# Shaping a nanobody against NADH-quinone oxidoreductase subunit E

A phenylalanine on a target loop offers its aromatic ring to the binder, with charged residues and helices nearby. The target is NADH-quinone oxidoreductase subunit E from Pectinatus, and the binder is a nanobody. All structures and binding outcomes here are computed, not measured.

Target sequence: MIEDSSKFELTDELKIKIDKILDDHHHDFTQIVGVLIDVQDEIPQHYIPKVVAFYIAEKLPLKLSVIYDCITFYDALSEKPRGRYPIEICDSIACKVNNNEFLLGALKDLLGIDFGTVTYDGRFTIEKVSCFGACDRAPAVRINKIVYGPLKTKEQVRSLLEQFV

Starting nanobody: QVQLVETGGGLVQAGGSLRLSCATSGFISDTYSSGWYRQAPGKERELVASINDDGRTNYADSVKGRFTISRDNAKNTISLEMNSLKPDDTAVYYCNIGRMYGGFKVNWGQGTQVTVSS

Predicted starting complex, target first:
């Protein structure tokens, strides 16, 4: 379940910031990635809401579909809210056979979230990623480029999560 | 690797006209945006005009009403019609394109010199 980005309000204050960012980038389509990163940095939870993407598309100008293709192509950009500590879990077939289903279930239960949402305290999101080369430590997660595993019990997962404030 | 070749530059008197053309080894139909840029000696390269695949255009304030960008998918070209030229328009002119395939990488050609004498 994905948090509904239609709740995001594009305030006049934010429009002023976006207009300045567009001006600083000269409304140049070759700078679209830089525009999106700069705008994302002005938004809490560091993502591009639908209403913001539409505003940029109208003002640059550029097609909205190109904006979303850009967001999808670059890992630094997100169309969904992100927690302070993204928890990466491997989605490869090899990692599935090493009991990642337990780990994913424990994470969802302990955090009270699903993919695409942020914990109420803003700390965590759960993200599926390509294999990060830690199958010998499975079940494992990666947080801030550090691999943690094996995580074989719910209590081990809870203890790990408590380290991230 | 897409190649860009700019042509049509030259020496012209102030108030005159030139038409620049950009040929590309890729297909313009595969691009979401195209643009013309210029760089005078000692200055940064600046966007002059752009045109999106949906036909929307953008022009630098210094050239509005004088320059017209167009694209021709059948001829695989991007053009810049320059009228009422001023000495301040003197620069090397470059075209560029935006393509999704191969990322959002900027591609530059050799450029074409435009010199406007008073």
């Amino acid at each position: 379940m994905i948090e509904d980005s239609s709740k995001f309000e594009l305030t006049d204050e934010l429009k002023i910031k976006i207009d300045k960012i567009l001006d600083d980038h000269h409304h140049d389509f070759t700078q679209i990635v830089g525009v999106l990163i700069d705008v994302q940095d002005e938004i809490p939870q560091h993502y591009i809401p639908k209403v913001v993407a539409f505003y940029i598309a109208e003002k640059l100008p550029l097609k909205l579909s190109v904006i979303y293709d850009c967001i999808t192509f670059y890992d630094a950009l997100s169309e969904k809210p992100r927690g302070r500590y993204p928890i990466e879990i491997c989605d490869s077939i090899a990692c599935k056979v090493n009991n990642n289903e337990f780990l994913l279930g424990a994470l969802k239960d302990l955090l009270g979230i699903d993919f695409g949402t942020v914990t109420y305290d803003g700390r965590f999101t759960i993200e599926k990623v390509s294999c990060f080369g830690a199958c010998d430590r499975a079940p494992a997660v990666r947080i801030n480029k550090i691999v943690y595993g094996p995580l074989k019990t719910k209590e081990q997962v809870r203890s790990l999560l408590e380290q991230f404030v | 690797q897409v190649q860009l070749v700019e042509t049509g530059g030259g020496l012209v008197q102030a108030g005159g006209s030139l038409r620049l053309s950009c040929a590309t080894s890729g297909f313009i139909s595969d691009t979401y945006s195209s643009g013309w840029y210029r760089q005078a000696p000692g200055k940064e390269r600046e966007l002059v005009a752009s045109i999106n695949d949906d036909g929307r255009t953008n022009y630098a304030d210094s050239v509005k009403g004088r320059f017209t960008i167009s694209r021709d998918n059948a001829k695989n070209t991007i053009s810049l019609e320059m009228n009422s030229l001023k000495p301040d328009d003197t620069a090397v002119y470059y075209c560029n394109i935006g393509r999704m395939y191969g990322g959002f990488k900027v591609n530059w050609g050799q450029g074409t010199q435009v010199t406007v004498s008073s």

Numbering is sequential along each chain, not by antibody convention. The phenylalanine is the target's Phe29. Initially, the binder's framework meets target Asp28, its CDR1 loop meets Phe29, Leu62 and Val66, CDR2 runs along Ala57 to Lys63, and CDR3 reaches toward Cys70 and Tyr74.

Mutations are always in the binder. Each variant is compared with the reference, the best design so far, and only improvements are carried forward.

## Thr97 and Lys98

With threonine in place of Ile97 and lysine in place of Gly98, the predicted interaction is greatly weakened. Both original CDR3 residues only graze the target's Phe29. The variant has no reliable pose, so any cause is inferred; a long, charged lysine may fit poorly beside the ring.

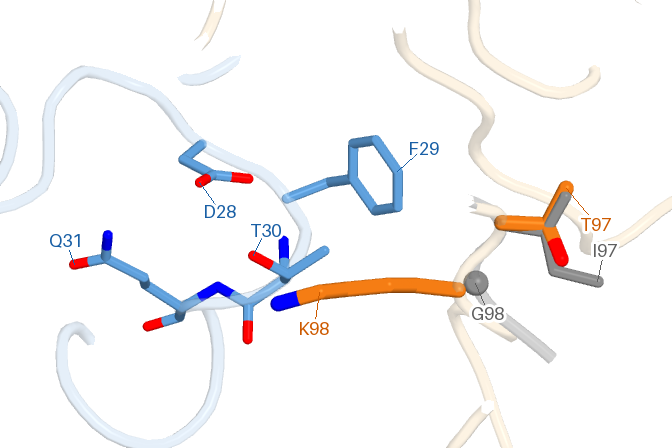
Thr97 and Lys98 overlaid on the reference pose near target Phe29, with old side chains gray, new ones orange and target residues blue. Dashes in these pictures mark polar contacts in a single prediction; a bond that most other predictions lack is treated as absent in the text.

## Ser32 and Asp58

Serine in place of Tyr32 and aspartate in place of Asn58 give a much looser predicted binder. In the reference, CDR1's Tyr32 covers target Leu62 and Val66, and CDR2's Asn58 touches Pro61. The new pose is uncertain, but serine offers little to nonpolar neighbors.

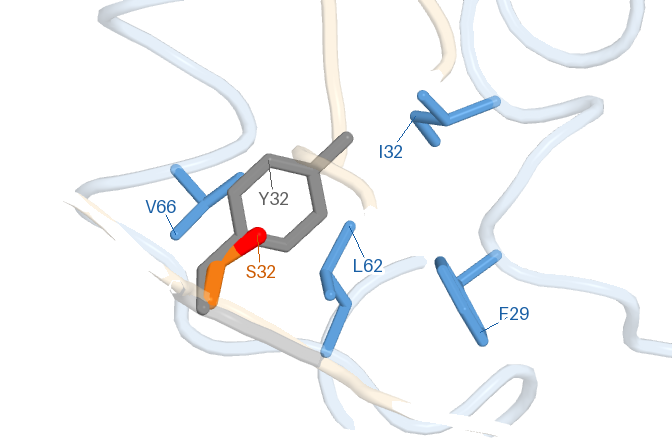
Ser32 overlaid on the reference pose near target Leu62 and Val66.

## Phe32 and Tyr53

On this prediction, phenylalanine in place of Tyr32 and tyrosine in place of Asp53 would make binding much weaker. No dependable pose emerges. Phenylalanine keeps the ring, whereas tyrosine cannot reproduce the salt bridge from CDR2's Asp53 to target Lys63, a plausible cost.

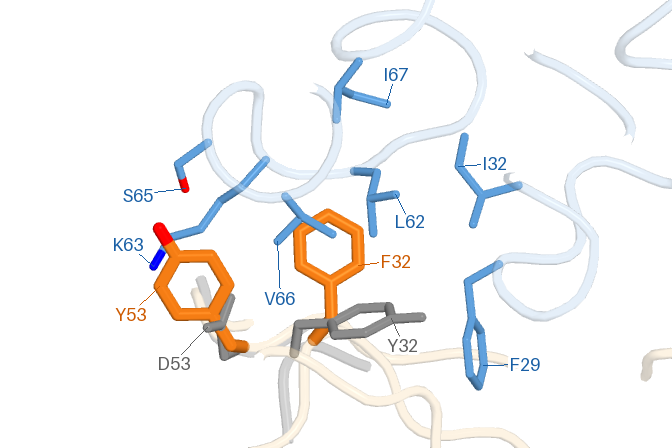
Phe32 and Tyr53 overlaid on the reference pose near target Leu62, Lys63 and Val66.

## Met33 and Trp56

With methionine in place of Ser33 and tryptophan in place of Arg56, predicted affinity falls. Ser33 in CDR1 rests against target Phe29. Arg56 in CDR2 pairs with target Glu58, hydrogen-bonds to the backbone of Ala57 and Leu62, and lies along Pro61. The variant's placement is unresolved, but uncharged tryptophan cannot supply that whole network.

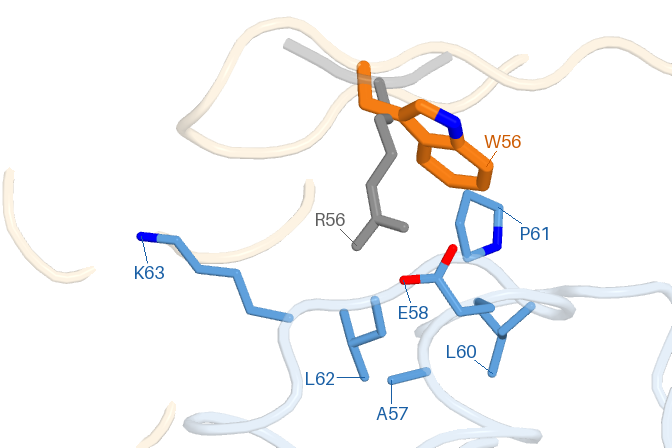
Trp56 overlaid on the reference pose near target Ala57, Glu58 and Pro61.

## Lys32 and Tyr98

For lysine in place of Tyr32 and tyrosine in place of Gly98, computed binding is far below the reference's. Without a trustworthy pose, we can only suspect that charge suits target Leu62 and Val66 poorly, or that tyrosine crowds Phe29.

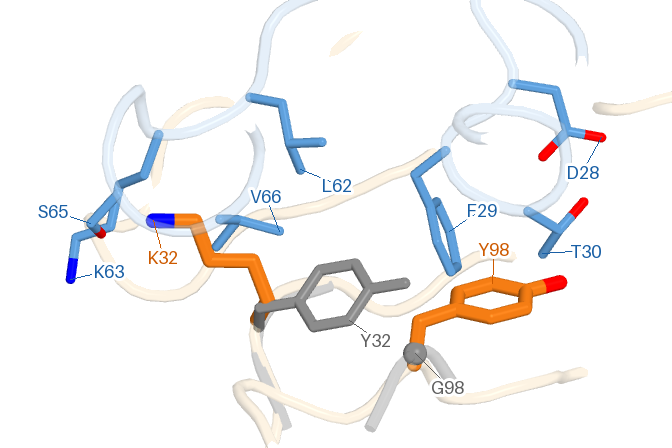
Lys32 and Tyr98 overlaid on the reference pose near target Phe29, Leu62 and Val66.

## Gly33 and Ser54

The predicted change for glycine in place of Ser33 and serine in place of Asp54 is a large decrease in binding. The pose is doubtful. Glycine removes the side chain touching target Phe29, while serine removes a CDR2 negative charge beside Lys63; either could matter.

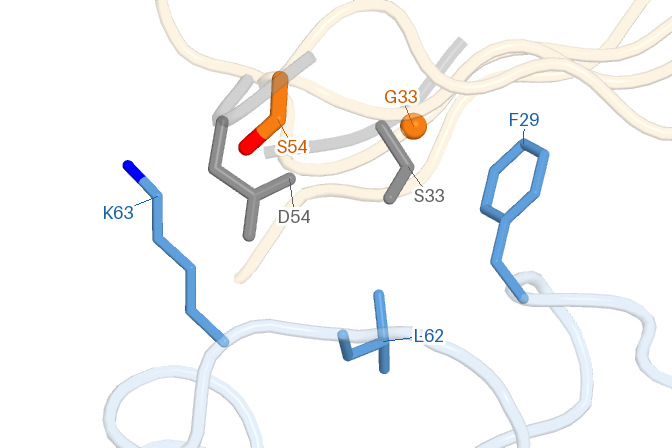
Gly33 and Ser54 with target Phe29, Leu62 and Lys63.

## Trp32 and Trp96

In the variant with tryptophan in place of both Tyr32 and Asn96, the modelled interaction is weakened. Tyr32 lies against target Leu62 and Val66, and CDR3's Asn96 skims Phe29. The larger rings may lack room, though no settled pose confirms this.

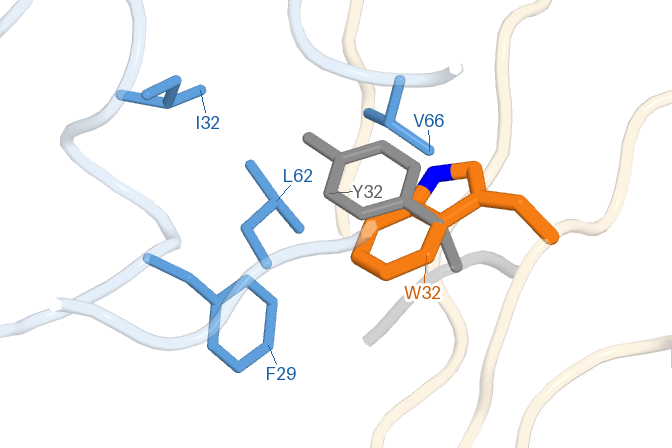
Trp32 with target Phe29, Leu62 and Val66.

## Glu34 and Tyr104

Glutamate in place of Ser34 and tyrosine in place of Phe104 yield a looser predicted binder. CDR1's Ser34 brushes target Phe29, while CDR3's Phe104 nestles against Ile32, Val33, Cys70 and Tyr74. The new arrangement is uncertain, but both mutations add polarity near largely nonpolar surfaces.

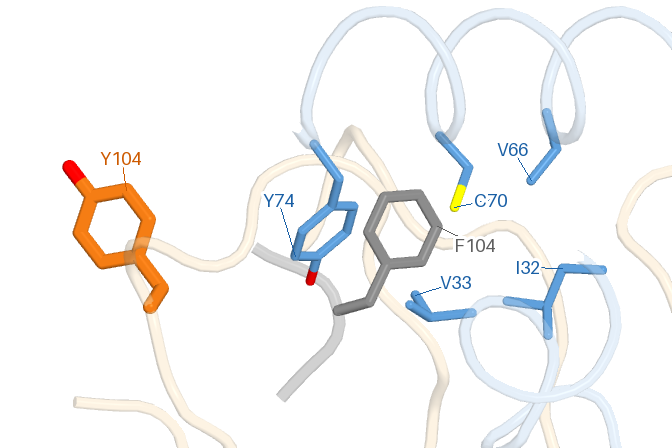
Tyr104 overlaid on the reference pose near target Ile32, Val33, Cys70 and Tyr74.

## Asp35 and Met104

As modelled, aspartate in place of Gly35 and methionine in place of Phe104 would make binding much weaker, with no credible pose. Gly35 in CDR1 lies just within reach of target Phe29, where charge may be costly. Methionine stays nonpolar but gives up the ring that meets Cys70 and Tyr74.

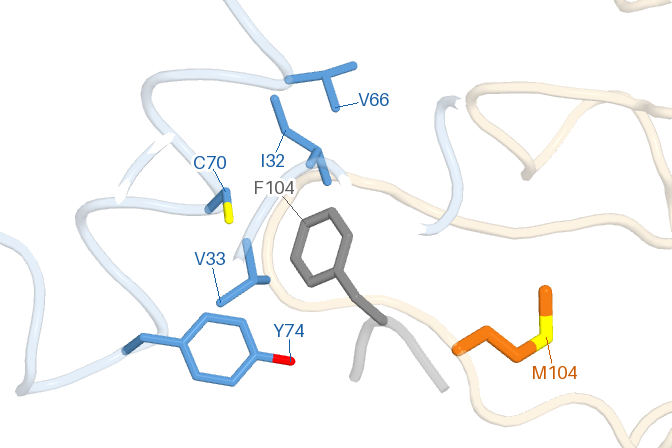
Met104 overlaid on the reference pose near target Ile32, Cys70 and Tyr74.

## Ala33 and Thr52

With alanine in place of Ser33 and threonine in place of Asn52, predicted affinity rises sharply. Alanine keeps the contact with target Phe29 while shedding a hydroxyl. In CDR2, threonine trades asparagine's hydrogen bond to the Pro61 backbone for packing against that residue. Small nonpolar groups may suit both rings, though their contributions cannot be separated. This variant becomes the reference.

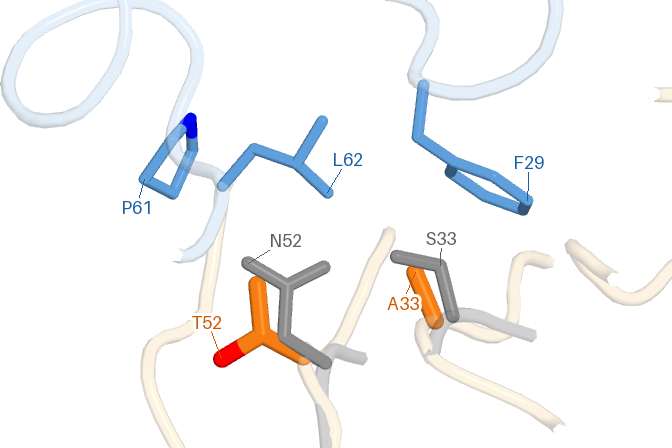
Ala33 and Thr52 with target Phe29, Pro61 and Leu62.

## Val32 and Tyr104

For valine in place of Tyr32 and tyrosine in place of Phe104, computed binding is far weaker than the reference's. Valine keeps target Val66 but no longer reaches Phe29 or Leu62. Tyr104 has no lasting contact where phenylalanine met Cys70 and Tyr74, perhaps because its hydroxyl is hard to accommodate.

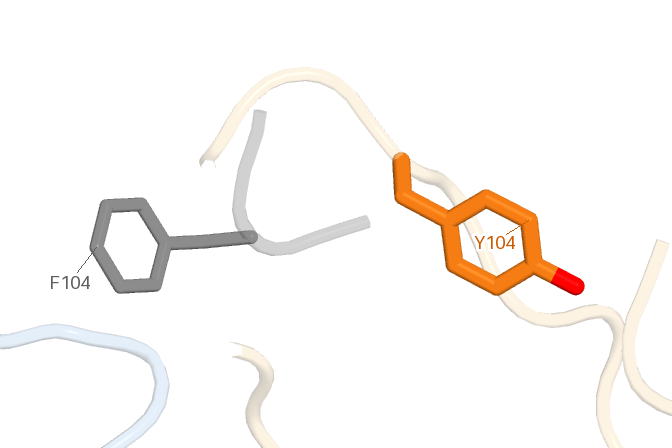
Tyr104 with the reference binder overlaid on the new pose, and no target residue close enough to draw.

## Trp32 and Ile35

The expected change for tryptophan in place of Tyr32 and isoleucine in place of Gly35 is a steep drop in binding. Both enlarge residues bordering target Phe29, and Tyr32 also meets Leu62 and Val66. Crowding is plausible, but the pose is too uncertain to show it.

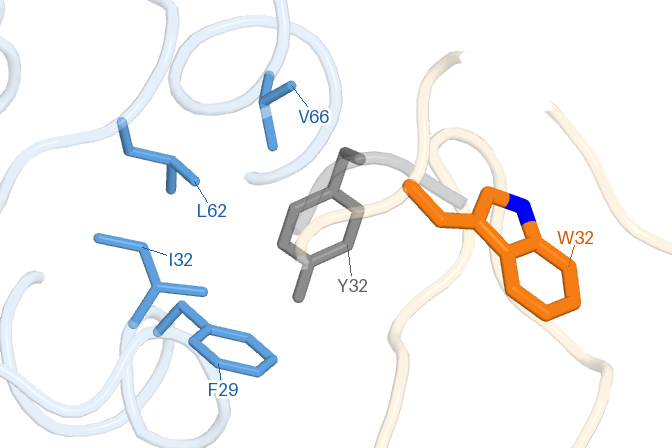
Trp32 overlaid on the reference pose near target Phe29, Leu62 and Val66.

## Met56 and Ile104

With methionine in place of Arg56 and isoleucine in place of Phe104, the predicted interaction is weakened. Methionine touches target Leu62 and Lys63 but forfeits the Glu58 salt bridge and backbone hydrogen bonds. Isoleucine loses hold of Cys70 and Tyr74, and the binder's Thr52 shifts from Pro61 to Leu62.

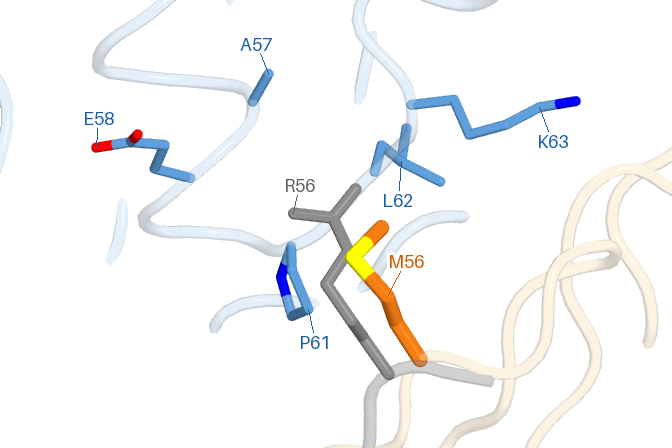
Met56 with target Glu58, Leu62 and Lys63.

## Thr34 and Gln56

Threonine in place of Ser34 and glutamine in place of Arg56 make a much looser predicted binder. Threonine, like serine, only grazes target Phe29. Shorter, neutral glutamine retains Pro61 but none of arginine's polar bonds, making their loss the likelier explanation.

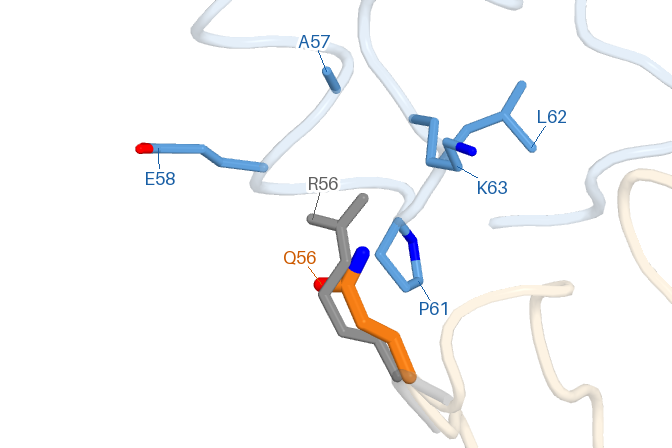
Gln56 with target Ala57, Glu58 and Pro61.

## Ala98 and Asn102

On this prediction, alanine in place of Gly98 and asparagine in place of Gly102 would make binding stronger. Alanine's methyl turns a glancing contact with target Phe29 into real packing, and CDR3's Asn102 newly brushes Phe73. The binder's Tyr32 leaves Phe29 and Leu62 and hydrogen-bonds to Asp69, its Asn58 bonds to the His27 backbone, and its Met100 gains Cys70. The benefit may be spread across these adjustments. This variant becomes the reference.

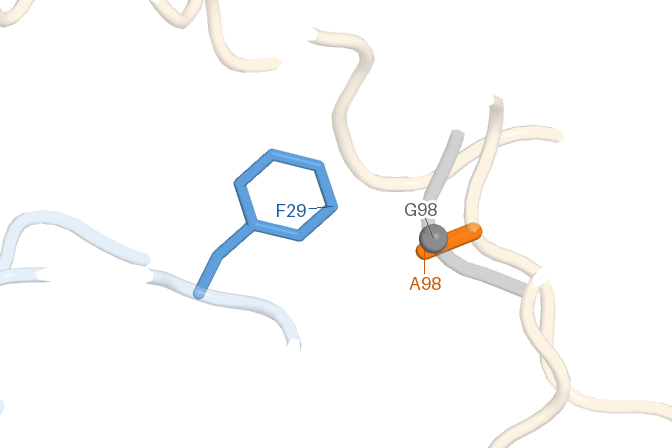
Ala98 with target Phe29.

## Asn52 and Gly102

With asparagine in place of Thr52 and glycine in place of Asn102, predicted affinity falls sharply. These reversions restore the hydrogen bond to target Pro61 but give up Phe73. The binder also loses its bonds from Arg56 to Ala57 and from Asn58 to His27, and Phe104 leaves Phe29. Regaining a hydrogen bond need not improve an interface.

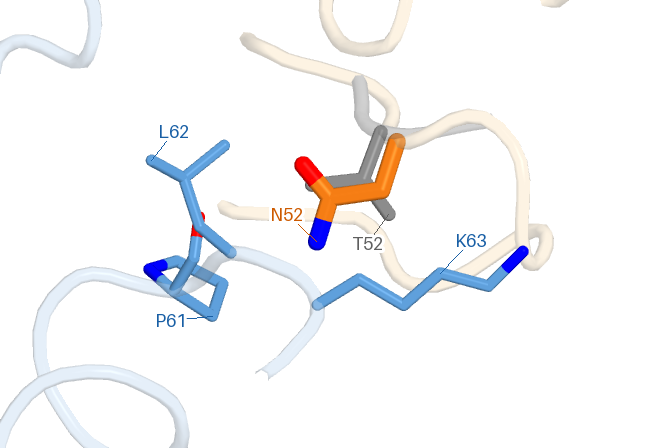
Asn52 with target Pro61, Leu62 and Lys63.

## Met50 and Phe102

For methionine in place of Ser50 and phenylalanine in place of Asn102, modelled binding is far below the reference's. Methionine in CDR2 extends from target Phe29 to Leu60 and Pro61, and phenylalanine spreads across Asp69, Cys70, Phe73 and Tyr74. However, the binder's Tyr32 and Met100 lose their contacts with Asp69, and Asn58 loses His27. Added bulk may disturb its neighbors.

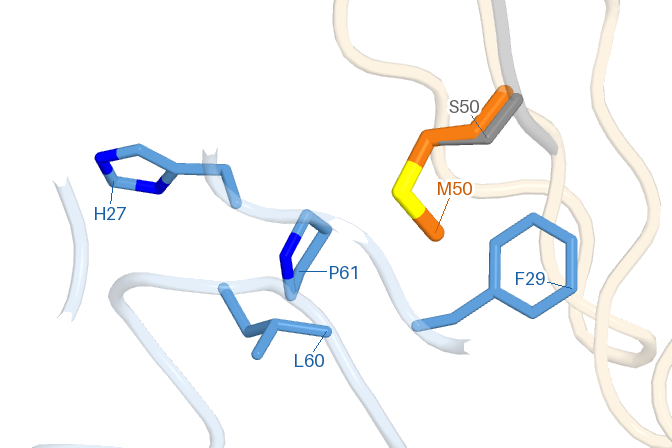
Met50 with target Phe29, Leu60 and Pro61.

## Val32 and Leu104

The predicted change for valine in place of Tyr32 and leucine in place of Phe104 is an increase in binding. Valine keeps target Val66 but drops the Asp69 hydrogen bond. Leucine retains Thr30 and a backbone hydrogen bond to Tyr74, releasing Phe29, Ile32, Val66 and Cys70. The binder's Asn102 settles against Phe73, while Asn58 loses His27. These contacts do not readily explain the gain. Valine also appeared in a losing variant, so context seems to matter. Both mutations are kept.

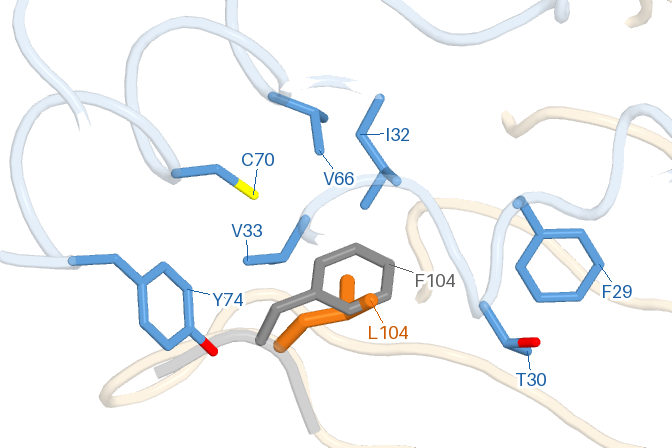
Leu104 with target Thr30, Cys70 and Tyr74.

## What the target wants from a binder

This last variant is the best overall and is predicted to bind far better than the start, with a confidently modelled interface. It carries Val32, Ala33, Thr52, Ala98, Asn102 and Leu104.

Final nanobody: QVQLVETGGGLVQAGGSLRLSCATSGFISDTVASGWYRQAPGKERELVASITDDGRTNYADSVKGRFTISRDNAKNTISLEMNSLKPDDTAVYYCNIARMYNGLKVNWGQGTQVTVSS

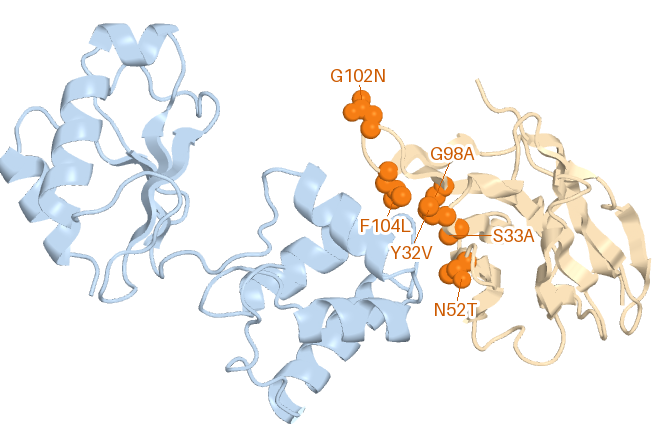
The final complex, with the target pale blue, the binder pale orange and mutated side chains as orange spheres.

Because mutations came in pairs, these preferences are inferences. Around target Phe29, the predictions favor compact binder residues: Ala33, Ala98, Ser50 and Asn96. Along the neighboring stretch, they favor Thr52 against Pro61, Asp53 and Asp54 beside Lys63, and Arg56 for Glu58 and the nearby backbone; every variant replacing that arginine fares worse.

Elsewhere, they favor binder Val32 against Val66 in combination with Leu104 against Thr30, and a modestly sized Asn102 beside Phe73. The binder's Tyr37 and Leu47 at Asp28, Met100 at Asp69 and Cys70, and Val106 at Thr30 also carry the interface, but are never varied.

The predictions disfavor bulk or charge around Phe29, removal of the charges facing Glu58 and Lys63, and tyrosine at binder position 104. More contacts alone do not ensure stronger predicted binding.